Interviewer: The target is the type VI secretion system tube protein Hcp from a Betaproteobacteria bacterium.

Target sequence: MATDIFLKIDGMKGEATDVNHKDEVELLGWSWGVSEALISSGAGGIVGGTPKIGNFVVSKHLDKASPRLLEACLTAKHINEVVLTQRRAAGGKFSFLTITLKDVLISSLGDSDTGADPRPTENVAFVFSKVIYEYVPQKPSGQPDTPLLLRWDVKTNKKFRGSIQ

Starting minibinder: HKYKKEKLTPKVTLTVDKEDENLPDILELKEIAKKIEASTDPGDALKLILEYFKRAREVAKARKKPSIIERSVQMTNTVTEEDEDNQ

The predicted pose of the binder on its target:
Amino acid sequence: MATDIFLKIDGMKGEATDVNHKDEVELLGWSWGVSEALISSGAGGIVGGTPKIGNFVVSKHLDKASPRLLEACLTAKHINEVVLTQRRAAGGKFSFLTITLKDVLISSLGDSDTGADPRPTENVAFVFSKVIYEYVPQKPSGQPDTPLLLRWDVKTNKKFRGSIQ
Amino acid sequence: HKYKKEKLTPKVTLTVDKEDENLPDILELKEIAKKIEASTDPGDALKLILEYFKRAREVAKARKKPSIIERSVQMTNTVTEEDEDNQ
């Protein structure tokens, strides 16, 4: 399925020209994970286990945001909000995925040039205090269905305000 | 002409005590993990991941002896440009 991925980074401009995502950063992809070791006491309960939220990693071509991202990484600059939007490229450009990161730091940035693509690729890793993950399913009619929403506080390892079941 | 093509690559790991690997509820977790890894849509994958984490907590609570259930999910979503003339 053809999709567009845009990243809005507070205080930084990318090169996107889309009317609804102007000056955002165009992404090649994202990667994110979670892990947990559940420790059972054997007395009918869990005595330990805290989810470990992985860093949020994006892949992009070198663009005008790259120097600012590098500076933010080197100086540990606080970024208020980073918003990823993933959208169907055709059929009215339906936005089905939104990931919002709050209180963000850039934990790593790496550039590479493989020679297979003339544009350099960089990976940027974000750490954050909160994540809001929203998925909007599409009905057979093409209309949006009820959103699925998860709001997670990394510092407390708890849901906040209206999480998905 | 080029267009962007999405590829979702979920990876799920589950580590349990060797003596428990074939218990029915552990096998159920493995089946959910396989469904997650087969997912091609991030929303469908999210639903399965939430089910997986909820079910894993239930399985851990039901253990009759001290045990550890380790699990992780990594989702990678990439968009590659494909040339329409070379499909």

Designer: All structures and binding outcomes here are computed, not measured.

Interviewer: The first round changes binder Arg71 to Tyr. This strand residue pairs backbones with target Glu36, forms a salt bridge to it, and packs against it and Leu38. What happens?

Designer: The modelled interaction gets stronger, making this the baseline. Tyr keeps the pairing and packing, and trades the salt bridge for a hydrogen bond. Its ring may suit this partly nonpolar surface.

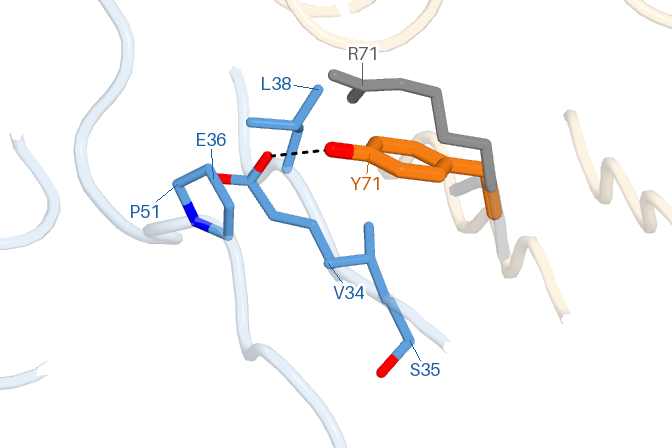
Arg71 to Tyr near target Glu36 and Leu38, with the old side chain gray, the new one orange and target residues blue. Only one of the repeated predictions is pictured each time, with dashes for its possible hydrogen bonds; the text follows the consensus of the predictions, so the two can differ.

Interviewer: And binder Val79 to Ile? Val touches target Ile5 and pairs with Leu28's backbone.

Designer: The prediction hardly moves, so Val stays. Ile adds packing against Leu28, to no evident benefit.

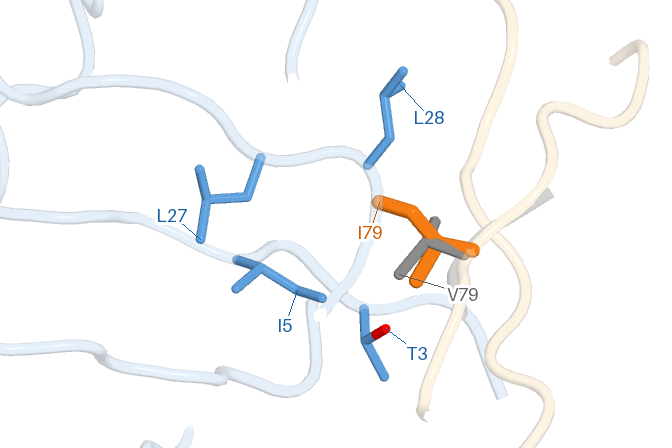
Val79 to Ile beside target Ile5 and Leu28.

Interviewer: Next come Leu46 to Ile, Ile68 to Thr, Ile69 to Leu and Val79 to Asn. Binder Leu46, on a helix, contacts target Tyr133 and Leu150, Ile68 grazes Leu38 and Ile39, and Ile69 pairs with Leu38.

Designer: The predicted effect is neutral, and the baseline stands. Position 46 loses Leu150, Leu69 gains packing on Leu38, and Asn79 swaps Ile5 for hydrogen bonds to target Thr3. Gains and losses may cancel.

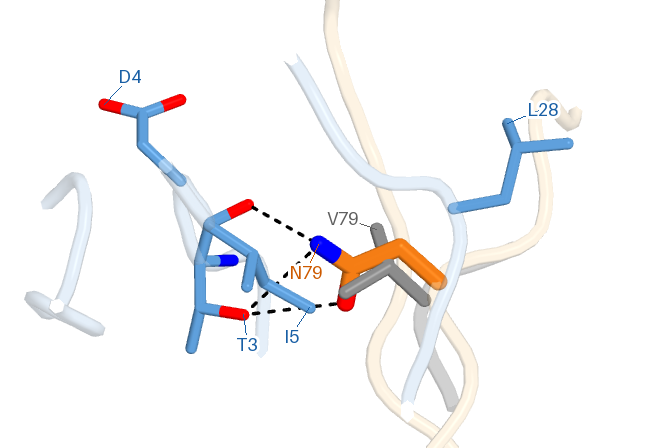
Val79 to Asn near target Thr3, Ile5 and Leu28.

Interviewer: What about binder Asn77 to Gln? Asn pairs with target Trp30 and rests against it.

Designer: This is predicted to stabilize the complex and is carried forward. Gln holds on to Trp30 while packing against and hydrogen bonding to target Gln86. The extra methylene probably gives its amide the reach.

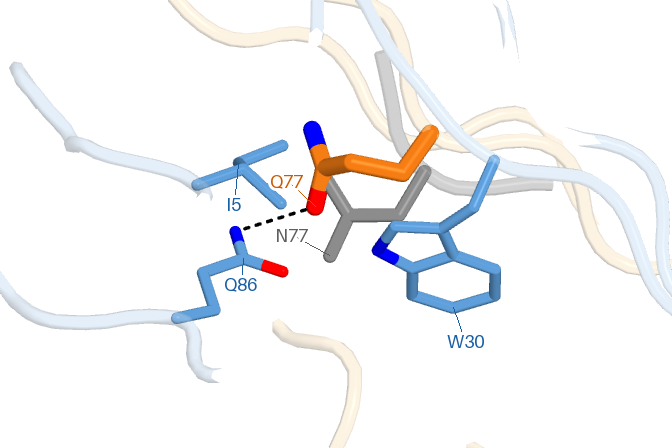
Asn77 to Gln with target Trp30 and Gln86.

Interviewer: Now Ile49 to Thr, Arg57 to Tyr, Arg63 to Lys and Ile69 to Trp. On the binder's helix, Ile49 touches target Trp32, and Arg57 bridges to Glu36 and contacts Leu38. Loop residue Arg63 leans on target Ser40.

Designer: That design is predicted to bind more weakly and is dropped. Thr49 lacks steady contact, Tyr57 packs but forms no salt bridge, and Lys63 only brushes the target. Trp69 still pairs with Leu38. Any of the losses could be responsible.

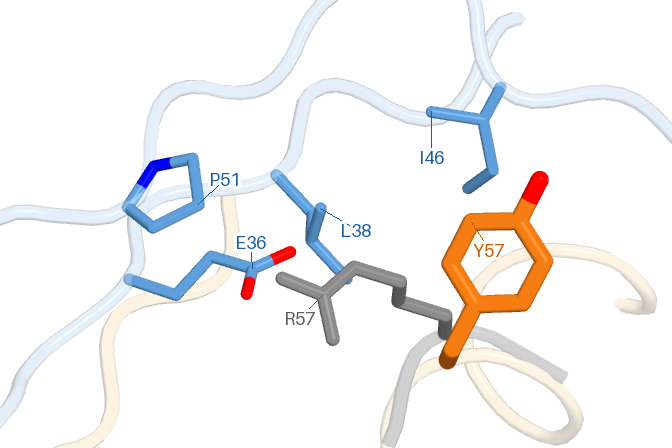
Arg57 to Tyr among target Glu36, Leu38 and Ile46.

Interviewer: Binder Gly43, early in that helix, lightly touches target Tyr135. How does Gly43 to Leu fare?

Designer: The predicted effect is strongly negative, so Gly remains. Leu packs against target Phe96 and Tyr135 and makes a backbone hydrogen bond to the latter. Those gains don't explain the result, though bulk here may disturb how the helix sits.

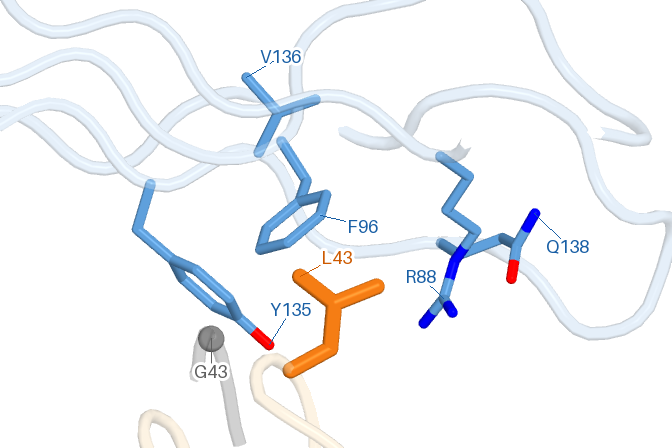
Gly43 to Leu near target Phe96 and Tyr135.

Interviewer: Take Pro42 to Glu, Tyr71 to Ile, Gln74 to Leu and Thr78 to Glu. Binder Pro42 sits on target Trp30 and Phe96, Gln74 hydrogen bonds to Ser31 and Trp32, and Thr78 skims Leu28 and Gly29.

Designer: Predicted binding is about level, and none is kept. Ile71 and Leu74 lose their side-chain hydrogen bonds but pack on Glu36 and Trp32 respectively. Glu42 gains a hydrogen bond to target Tyr133, perhaps compensating.

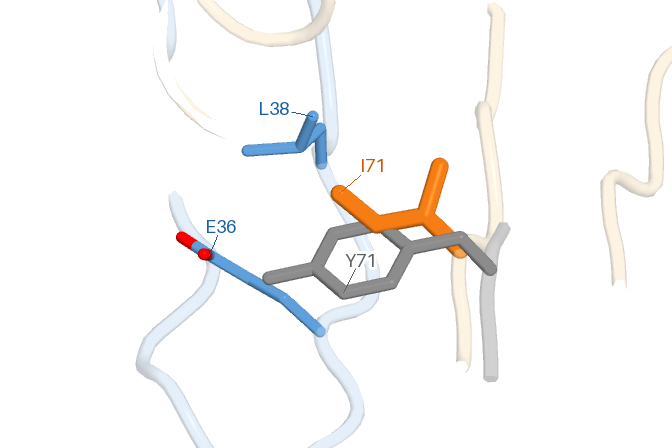
Tyr71 to Ile beside target Glu36 and Leu38.

Interviewer: And binder Ser72 to Tyr, where the strand lies against target Ser35?

Designer: The modelled interaction is essentially unchanged, so Ser stays. The larger ring finds no partner beyond Ser35.

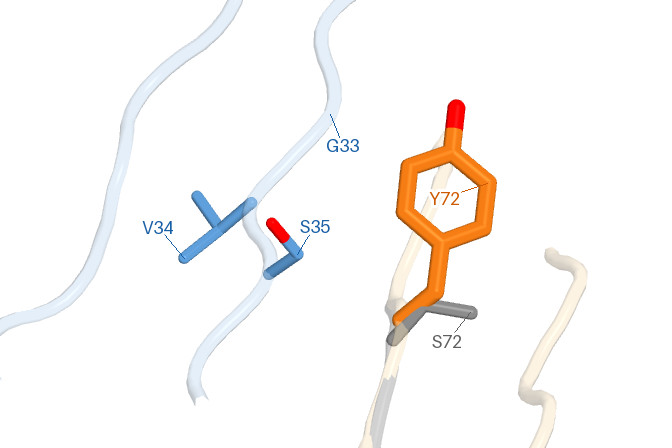
Ser72 to Tyr next to target Ser35.

Interviewer: Another round combines Glu70 to Tyr, Ser72 to Arg, Gln77 to Ser and Val79 to Glu. Binder Glu70 touches target Ala37, and the others contact Ser35, Trp30 with Gln86, and Ile5 with Leu28.

Designer: Together they are predicted to destabilize the complex and are discarded. Tyr70 broadens its packing, but Ser77 keeps only a hydrogen bond with Gln86, and Glu79 leaves Ile5 for target Thr3 and Asp4. Lost packing or that nearby negative charge could be the cost.

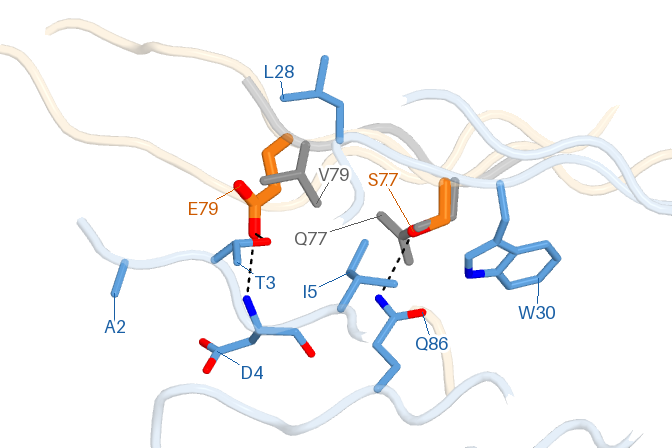
Gln77 to Ser and Val79 to Glu near target Asp4, Ile5, Trp30 and Gln86.

Interviewer: What about Gln77 to Gly alone, at that contact with target Trp30 and Gln86?

Designer: The modelled interaction gets weaker, so Gln is retained. Gly preserves the backbone pairing but loses both side-chain partners, and its flexibility may loosen the strand.

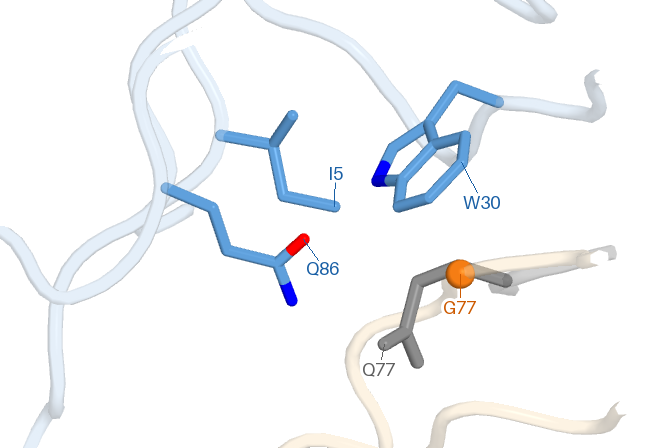
Gln77 to Gly by target Trp30 and Gln86.

Interviewer: Binder Met75 packs on target Trp30, with backbone bonds to Ser31 and Trp32. Does Met75 to Leu matter?

Designer: Hardly, by the prediction, and the baseline holds. Leu, similarly hydrophobic, keeps those contacts and also touches Trp32.

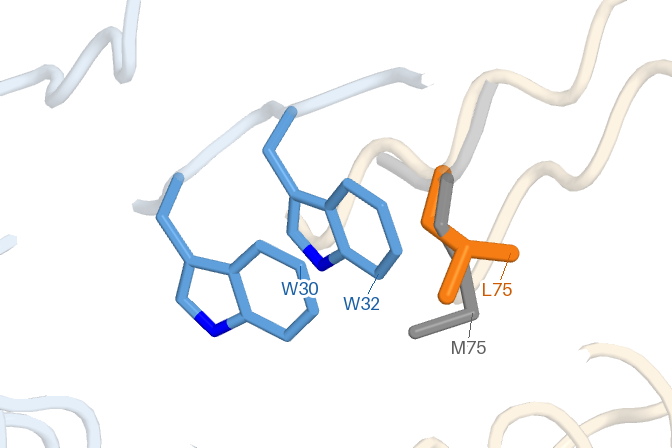
Met75 to Leu with target Trp30 and Trp32.

Interviewer: Then Asp41 to Glu, Leu46 to Met, Tyr52 to Leu and Met75 to Gln. Binder Asp41, in a loop, bonds to target Arg88 and Tyr135, Leu46 touches Tyr133, and Tyr52 has no lasting contact.

Designer: This design is predicted to bind more tightly and becomes the baseline. Glu41 keeps only the Arg88 salt bridge, Gln75 matches Met's contacts, and Leu52 stays off the target. Met46 reaches Trp32, Tyr133 and Leu148. A flexible hydrophobic chain plausibly suits that patch, but no mutation can be credited alone.

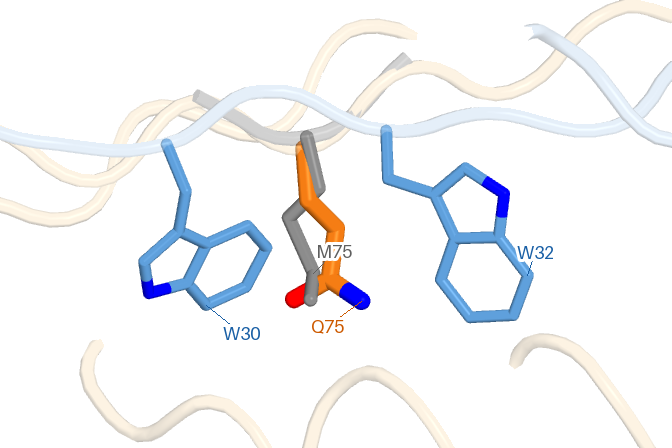
Met75 to Gln with target Trp30 and Trp32.

Interviewer: What of binder Tyr71 to Met? Tyr now touches only target Glu36.

Designer: No clear change is predicted, so Tyr stays. Met keeps the backbone pairing and packs on Leu38 instead, suggesting that the hydroxyl's hydrogen bond is dispensable.

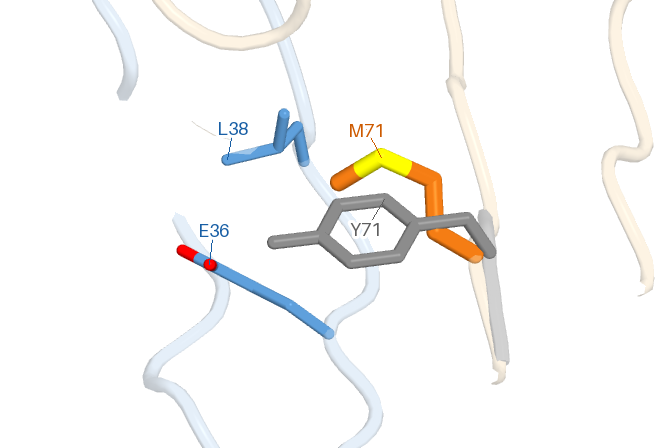
Tyr71 to Met beside target Glu36 and Leu38.

Interviewer: On the binder's first strand, Glu6 contacts target Met1 and Thr3 and forms a salt bridge with Arg88. What does Glu6 to Ile do?

Designer: Its predicted effect is negative, and it is set aside. Ile merely grazes Gln86, and binder Lys4 also loses its bridge to target Asp4. This edge appears to need complementary charges.

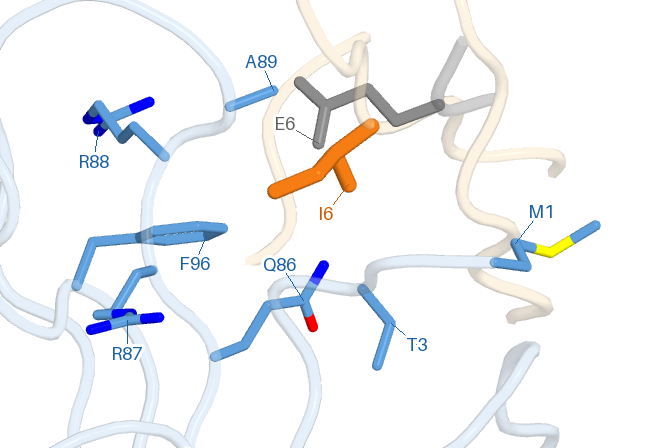
Glu6 to Ile near target Met1, Thr3, Gln86 and Arg88.

Interviewer: And binder Lys65 to Arg, in a loop skimming target Ser40, Ser41 and Gly42?

Designer: Predicted binding holds steady, and Lys remains. Arg has the same charge and equally faint contacts.

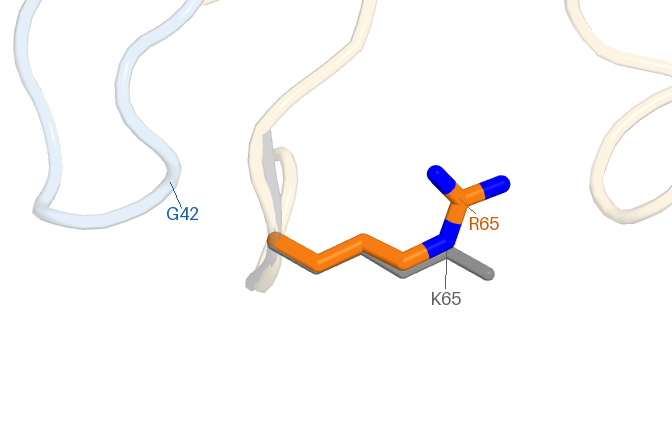
Lys65 to Arg near target Gly42.

Interviewer: Consider Leu50 to Phe, Pro66 to Val, Ile69 to Ser and Gln75 to Ile. Binder Leu50 brushes target Leu150, Pro66 touches Ser41, and the other two pair with Leu38 and Trp32.

Designer: The modelled interaction gets much weaker, so none survives. Phe50 packs on Leu150, Val66 shifts to target Ser40 and Ile46, and the pairing persists, while binder Met46 loses Leu148. The contacts offer no clear cause, though replacing Pro and Ile could loosen the binder.

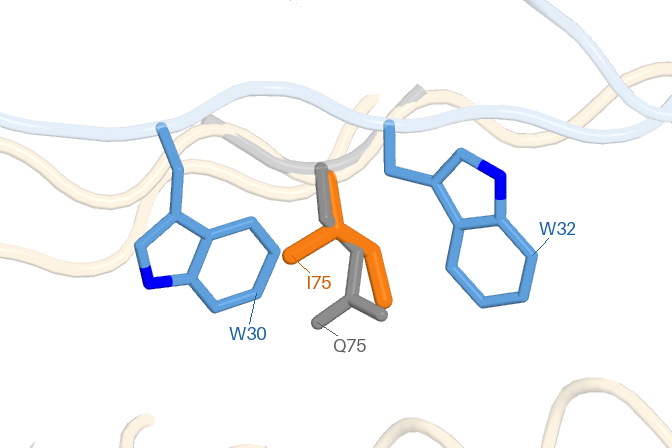
Gln75 to Ile with target Trp30 and Trp32.

Interviewer: How about Lys47 to Arg, Arg57 to Gly, Tyr71 to Arg and Glu81 to Asp? Binder Lys47 grazes target Leu148, Arg57 engages Glu36, Leu38, Ile46 and Gly49, Tyr71 bonds to Glu36, and Glu81 has no steady partner.

Designer: They are predicted to destabilize the complex severely and are rejected. No reliable pose emerges, so contacts can't be read. Gly57 is a suspect, since it removes a well-connected side chain and tends to weaken helices, but it isn't isolated.

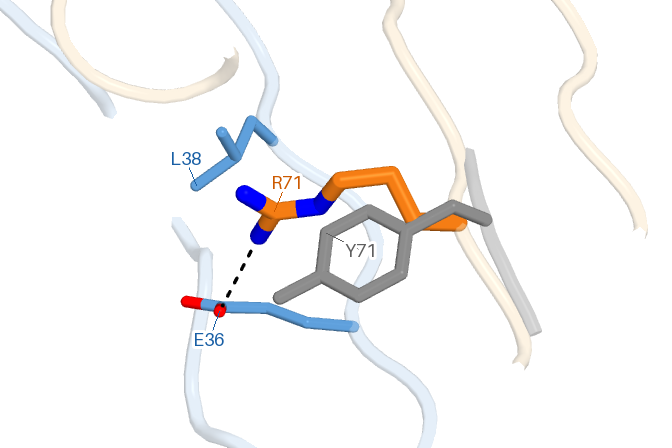
Tyr71 to Arg with target Glu36 and Leu38.

Interviewer: Which design is best overall?

Designer: The one carrying Asp41 to Glu, Leu46 to Met, Tyr52 to Leu, Arg71 to Tyr, Met75 to Gln and Asn77 to Gln. It is predicted to bind far more tightly than the start, with a confidently modelled interface.

Final sequence: HKYKKEKLTPKVTLTVDKEDENLPDILELKEIAKKIEASTEPGDAMKLILELFKRAREVAKARKKPSIIEYSVQQTQTVTEEDEDNQ

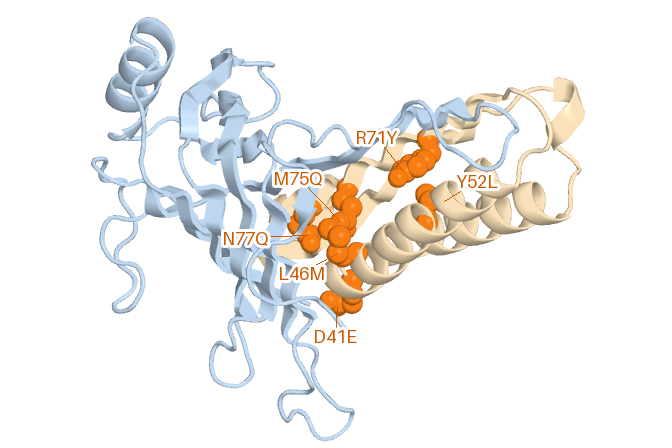
The final complex, with the target pale blue, the binder pale orange and changed side chains as orange spheres.

Interviewer: So what does this target want from a binder?

Designer: The predictions favor a strand, binder positions 67 to 79, paired along target Leu28 to Ser40. On it, they favor Tyr or Met at 71 by Glu36, and Gln at 77 to reach Trp30 and Gln86. Positions 72, 75 and 79 tolerate some substitutions.

On the helix, the best model places Met46 against target Trp32, Tyr133 and Leu148, and Arg57 against Glu36, though neither is tested alone. Acidic binder residues at 6 and 41 meet target Arg88, and Lys4 meets Asp4.

The predictions argue against Leu's bulk at binder position 43, Gly at 77, losing the charge at 6 and, less certainly, replacing Arg57. Extra contacts alone don't ensure tighter predicted binding.